Engineer: The target is a bacterial DUF2188 domain-containing protein: MQNSIHVTPKGDSWQVKRAGNQNASAVCETQKECIGLAKEMAKKSHSELYIHNKEGQIRAKNSYGNDPIKTKG

The starting nanobody, numbered sequentially along its chain, is: QVQLVESGGGLVQAGGSLRLSCAASGRTSSLEATGWFRRAPGKEREFVATILFSFGLNFYTDSVKGRFTISRDHAKNTVSLQMNSLRPEDTAVYYCAAATSHFYFLGERGYDYWGQGTRVTVSA

Here is the predicted structure of the unmutated complex.
């Protein structure tokens, strides 16, 4: 039961954060960079990955469980 | 405070290999990442590779994927960059950099400590 991983906006940047953590695991200049890290984290911990839009709203879960089935980057 | 010392630079023919090393000393327990940047003549310094310690994950700029490998020797507080299949466009001064966070870990703004650089020249 690993906490979910979220890619959320942070000002003009992006962040990767596990649910329940106070601090971001990482901050990136682009969403793509943060998604790259978040996918590897989710693969390693078998966690769900949620990618939020720039208003901070969760995009409907196409990334939950089903998206990172293979370890393909 | 952390001190970084690079070694391993030099002159090599295209197709050859070099291994760069970065030794860290001082308050190294606070470090979260160590990476390599390079500055080719007349160009801005660019990201090459980094290893994120707590995640155990490595990242590379596209032009070096499959040719360069970053690795960490925990016991020696060193991070190495194995550079294979070198090309003339890899010619640059290579800088080791270390960070206390993962903020902006793919760009130089994310790194707090820097070495003096080691020159790599790849001849045609």
């Amino acid at each position: 039961m690993q906490n979910s991983i979220h890619v959320t906006p942070k000002g003009d940047s992006w962040q990767v954060k596990r649910a329940g953590n106070q601090n971001a695991s990482a901050v990136c200049e682009t969403q793509k960079e943060c998604i790259g890290l978040a996918k590897e984290m989710a693969k390693k911990s078998h966690s769900e990955l949620y990618i939020h839009n720039k208003e901070g709203q969760i995009r409907a879960k196409n990334s939950y469980g089903n998206d990172p089935i293979k370890t393909k980057g | 405070q952390v001190q970084l010392v690079e070694s391993g630079g030099g002159l090599v023919q295209a197709g050859g290999s070099l291994r760069l090393s970065c030794a860290a000393s001082g308050r190294t327990s606070s470090l979260e990442a160590t990476g390599w940047f390079r500055r080719a003549p007349g160009k801005e310094r660019e990201f090459v590779a980094t290893i994120l310690f707590s995640f155990g994950l490595n990242f590379y700029t596209d032009s070096v994927k499959g040719r360069f490998t970053i690795s960490r020797d925990h016991a020696k507080n060193t991070v190495s960059l194995q550079m294979n299949s070198l090309r003339p466009e890899d010619t640059a001064v290579y800088y080791c950099a270390a960070a206390t966070s993962h903020f902006y870990f793919l760009g130089e703004r994310g790194y707090d400590y820097w070495g003096q650089g080691t020159r790599v020249t790849v001849s045609a």

Analyst: All structures and effects here are computed predictions, not measurements, and real binding may differ.

Engineer: Is binding impaired by F103D, in the binder's CDR3?

Analyst: Yes, the prediction is severely impaired binding, so the starting design remains our template. Phe103 rests against the target's Val27, while the aspartate variant has no reliable bound pose. Trading a hydrophobic contact for a charge may be more than this interface can absorb.

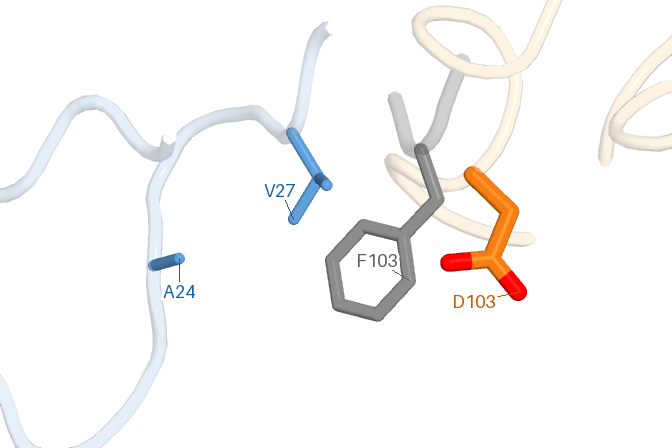
F103D laid onto the earlier design's pose near target Ala24 and Val27, with the old side chain gray, the new one orange and target residues blue. Dashes in these pictures mark polar contacts in a single prediction; the text goes by what most predictions agree on, which may be fewer bonds.

Engineer: What's Y104H likely to do to binding?

Analyst: Likely diminish it. Tyr104 in CDR3 hydrogen-bonds to the target's Ser13, lies against Ser13, Val27, Cys28 and Glu29, and pairs its backbone with Val27. The histidine variant can't be placed with confidence, perhaps because the smaller ring cannot span that surface.

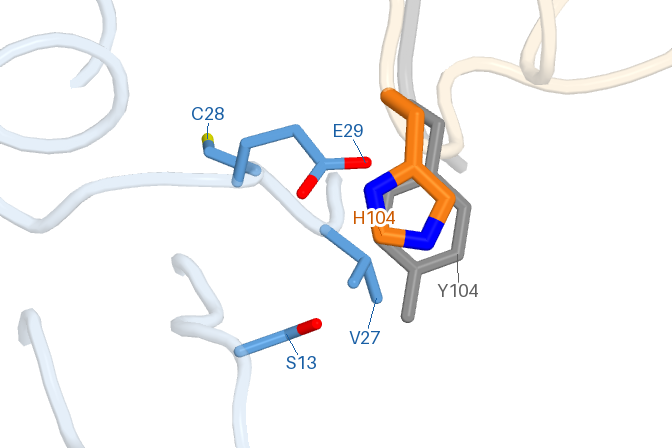
Y104H beside target Ser13, Val27, Cys28 and Glu29.

Engineer: Tell me what H102D does to affinity for the target.

Analyst: Lowers it, according to the prediction. His102 in CDR3 hydrogen-bonds to the backbone of target Ser25 and touches Ser25 and Ala26. With aspartate, the binding mode is uncertain. A negative charge may be poorly suited to lying against this strand.

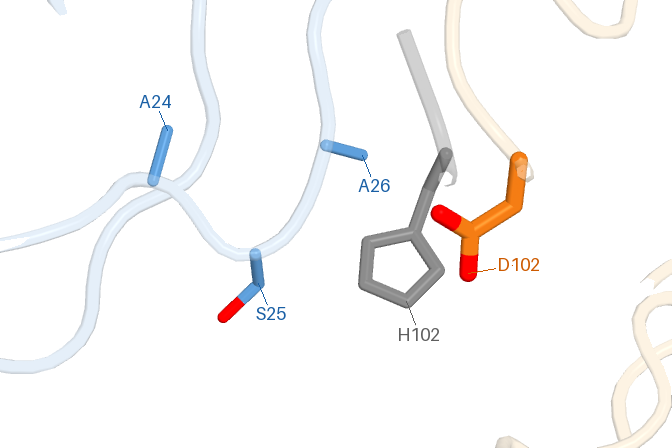
H102D with target Ala24, Ser25 and Ala26.

Engineer: Is the L52Y variant predicted to bind the target more strongly?

Analyst: No, it's predicted to bind more weakly. Leu52 in CDR2 only grazes the target's Leu37, and tyrosine yields no dependable pose. So faint a contact doesn't explain the loss, though the larger ring might crowd its neighbours.

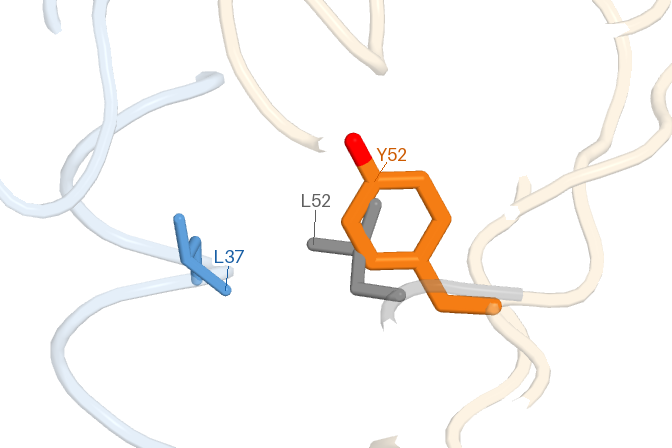
L52Y near target Leu37.

Engineer: F55L: keep or toss, binding-wise?

Analyst: Keep; modelled binding improves, and this becomes the template. Phe55 in CDR2 touches the target's Ser25, Leu37 and Met41, with a backbone hydrogen bond to Lys44. Leucine gives up Ser25 and retains the rest. A smaller hydrophobic side chain may fit more comfortably against the helix.

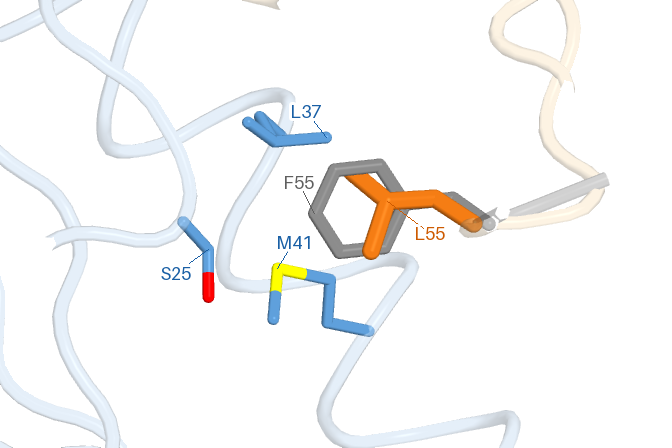
F55L among target Ser25, Leu37 and Met41.

Engineer: Is binding impaired by L106R?

Analyst: No, it's predicted to be preserved, and the template keeps Leu106. Either side chain at this CDR3 position leans on the target's Glu33. Arginine forms no salt bridge there, which may be why its charge brings no benefit.

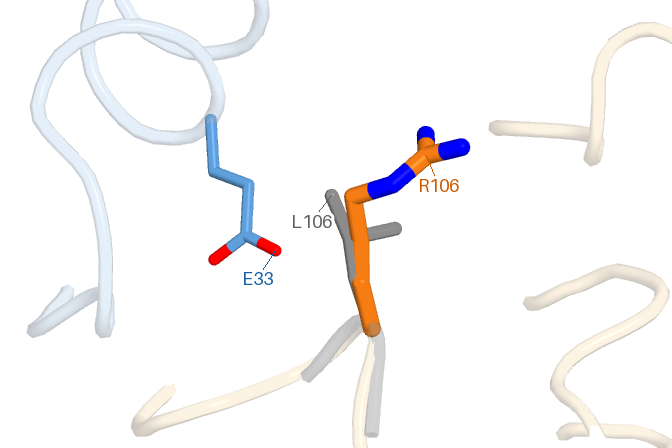
L106R next to target Glu33.

Engineer: What's F103I likely to do to binding?

Analyst: The prediction is that it diminishes it. In this template, Phe103 meets both Ala26 and Val27 on the target strand, whereas isoleucine reaches only Val27. Being hydrophobic apparently isn't enough to stand in for the ring.

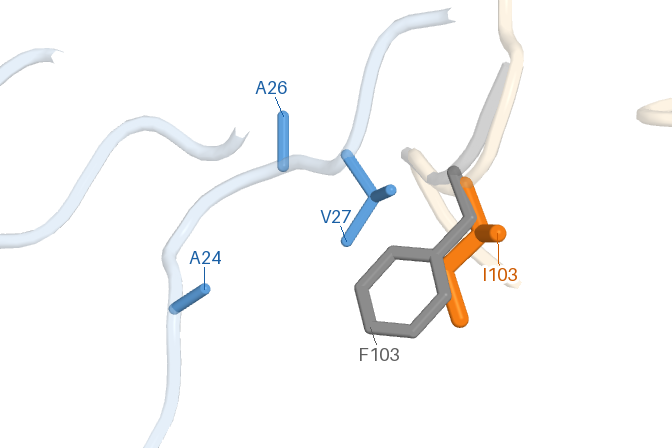
F103I with target Ala24, Ala26 and Val27.

Engineer: Tell me what Y104V does to affinity.

Analyst: Lowers predicted affinity sharply, leaving no trustworthy pose. Valine has no hydroxyl to offer the target's Ser13 and no ring to spread across Val27, Cys28 and Glu29. Since histidine also falls short, tyrosine's reach and hydrogen bonding may both matter.

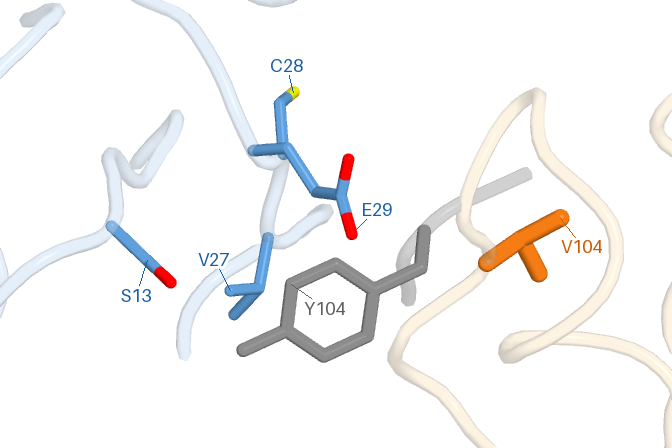
Y104V laid onto the earlier design's pose, with target Ser13, Val27, Cys28 and Glu29.

Engineer: Is the H102L variant predicted to bind more strongly?

Analyst: No, it appears comparable in the prediction, so His102 stays. Leucine loses the hydrogen bond to target Ser25, still touches Ala26, and gains a backbone pairing with Val27. Elsewhere, binder Leu55 slips off target Leu37. The changes may roughly cancel, and the position seems to tolerate a hydrophobic residue better than an acidic one.

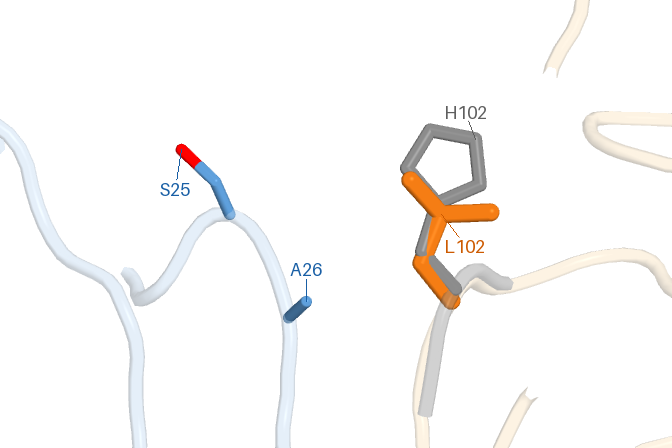
H102L beside target Ser25 and Ala26.

Engineer: L57Y: keep or toss?

Analyst: Toss; computed binding worsens greatly. Leu57 in CDR2 nestles against Glu40 and Met41 on the target helix, and the tyrosine variant finds no convincing placement. The space is plausibly too tight for a long, rigid aromatic side chain.

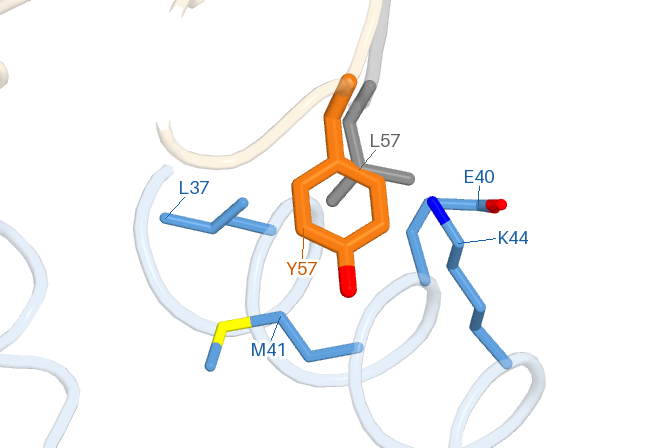
L57Y with target Leu37, Glu40, Met41 and Lys44.

Engineer: Is binding impaired by R109N?

Analyst: Yes, it's expected to be badly impaired. Arg109 in CDR3 forms a salt bridge with the target's Glu29, while the shorter, neutral asparagine makes no lasting contact. This template seems to depend on a positive partner for that glutamate.

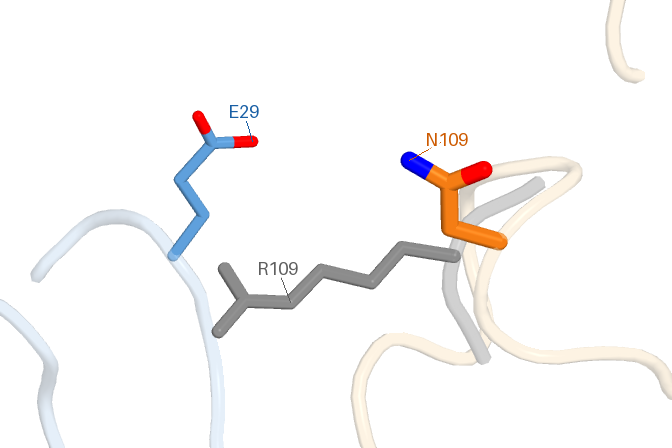
R109N near target Glu29.

Engineer: What's G107R likely to do to binding?

Analyst: Likely enhance it, by the prediction, and the swap joins F55L in the template. Gly107 in CDR3 has no consistent contact with the target. Arginine lies along Glu29 and forms salt bridges with both Glu29 and Glu33. Compared with L106R next door, this suggests that a positive charge helps when it is positioned to pair with the acids.

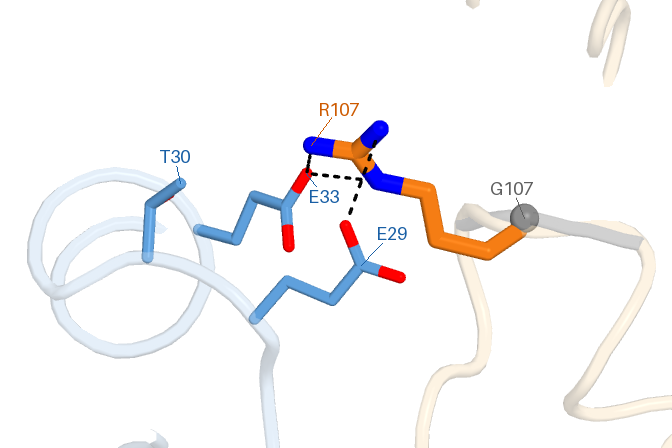
G107R with target Glu29, Thr30 and Glu33.

Engineer: Tell me what L57G does to affinity.

Analyst: Lowers it, as modelled. Glycine gives up leucine's contacts with target Glu40 and Met41. The binder's Leu55 and Gly56 also lose their backbone hydrogen bonds to target Lys44, and its Phe59 leaves target Gly36. With tyrosine also disfavored, a medium-sized side chain seems to seat this loop best.

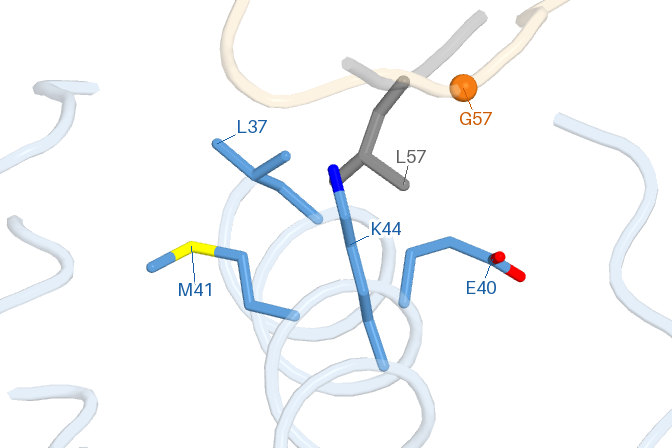
L57G beside target Leu37, Glu40, Met41 and Lys44.

Engineer: Is the F59M variant predicted to bind more strongly?

Analyst: No, predicted binding is about the same, so the template retains Phe59. This CDR2 ring covers the target's Gly36, Leu37 and Glu40, and methionine keeps the latter two. Meanwhile, binder Leu52 gains contact with target Leu37, and binder Phe105 with target Ala26, which may make up the difference.

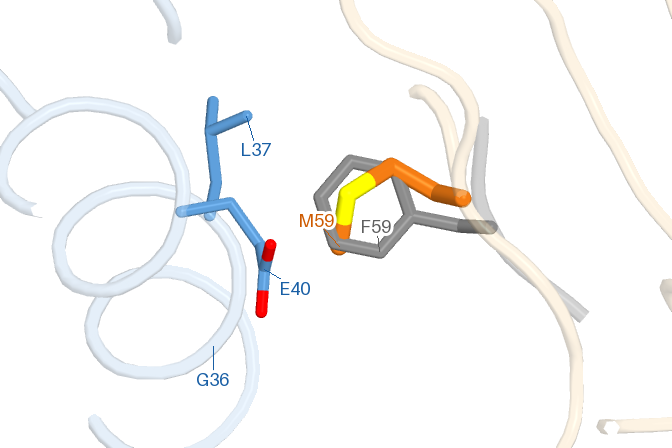
F59M against target Gly36, Leu37 and Glu40.

Engineer: F103G: keep or toss, binding-wise?

Analyst: Toss; predicted binding worsens. Glycine pairs its backbone with target Val27 but forfeits the ring's contacts with Ala26 and Val27. Binder Leu55 loses target Leu37 and Lys44 while picking up Ser25, and target Ala26 exchanges the binder's His102 for Phe105. The new contacts apparently don't compensate, and glycine may also loosen the loop.

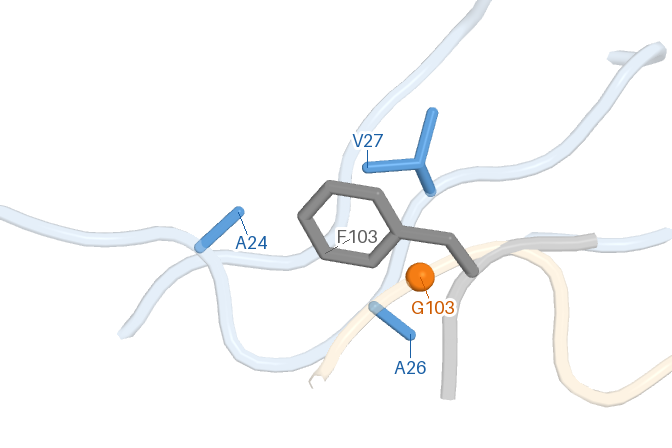
F103G near target Ala24, Ala26 and Val27.

Engineer: Is binding impaired by F103D on the current template?

Analyst: Not at all; it's predicted to be enhanced, and the swap is carried forward. Where phenylalanine touches target Ala26 and Val27, aspartate keeps the Val27 contact and hydrogen-bonds to that residue's backbone. The gain comes even though the binder's Leu55, His102 and Arg109 lose their links to target Leu37, Ala26 and Glu29, respectively.

The same swap is strongly disfavored in the starting design. With F55L and G107R present, the binder may be held well enough for aspartate to make its hydrogen bond. No variant separates which of those swaps makes the difference.

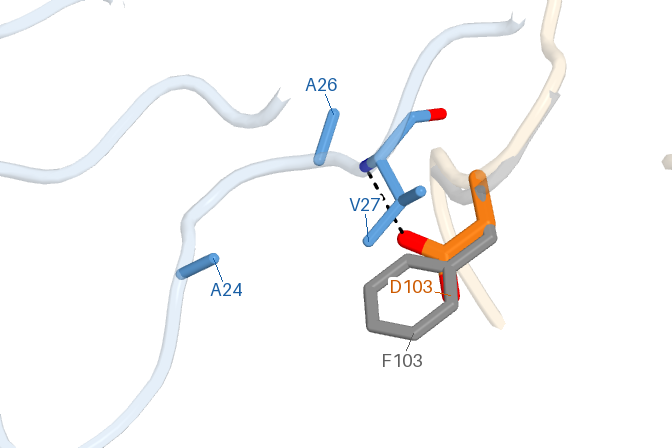
F103D with target Ala24, Ala26 and Val27.

Engineer: Which design ranks highest overall?

Analyst: The one combining F55L, G107R and F103D. It has a confidently modelled interface and is predicted to bind far better than the start. Its sequence is: QVQLVESGGGLVQAGGSLRLSCAASGRTSSLEATGWFRRAPGKEREFVATILFSLGLNFYTDSVKGRFTISRDHAKNTVSLQMNSLRPEDTAVYYCAAATSHDYFLRERGYDYWGQGTRVTVSA

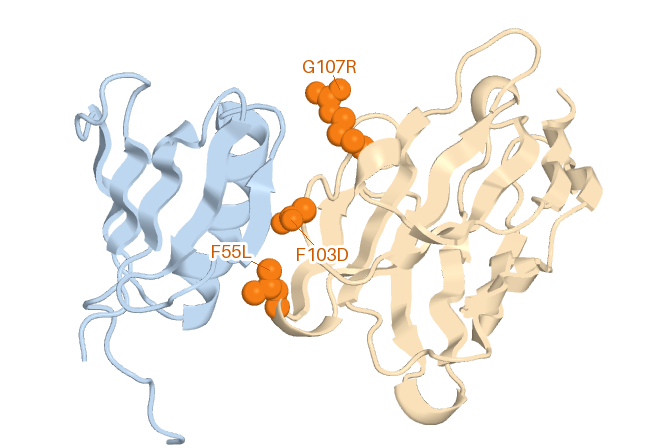
The whole final complex, with the target pale blue, the binder pale orange and the side chains changed by F55L, F103D and G107R as orange spheres.

Engineer: So what does this target want from a binder?

Analyst: Along the target helix from Gly36 to Lys44, the predictions favor closely fitting hydrophobic side chains in CDR2. That means leucine at binder positions 55 and 57, phenylalanine or methionine at 59, and a loop backbone placed to hydrogen-bond with target Lys44.

At the target strand from Ser25 to Cys28, they favor hydrogen bonding from CDR3. Binder Tyr104 pairs with Val27 and reaches across to Ser13, while His102 bonds to Ser25, though leucine there fares similarly. Position 103 prefers phenylalanine to isoleucine or glycine, and aspartate comes out ahead in the design that already has Leu55 and Arg107.

For the target's acidic Glu29 and Glu33, they favor arginine at binder position 107, whereas arginine at 106 adds nothing. Arg109 matters greatly before Arg107 is present, but its salt bridge is absent from the final complex, so its importance there is unknown.

The predictions argue against tyrosine at binder positions 52 and 57, glycine at 57, aspartate at 102 and smaller side chains at 104. They also favor judging each swap in the design that will carry it, since its effect can reverse when other positions change.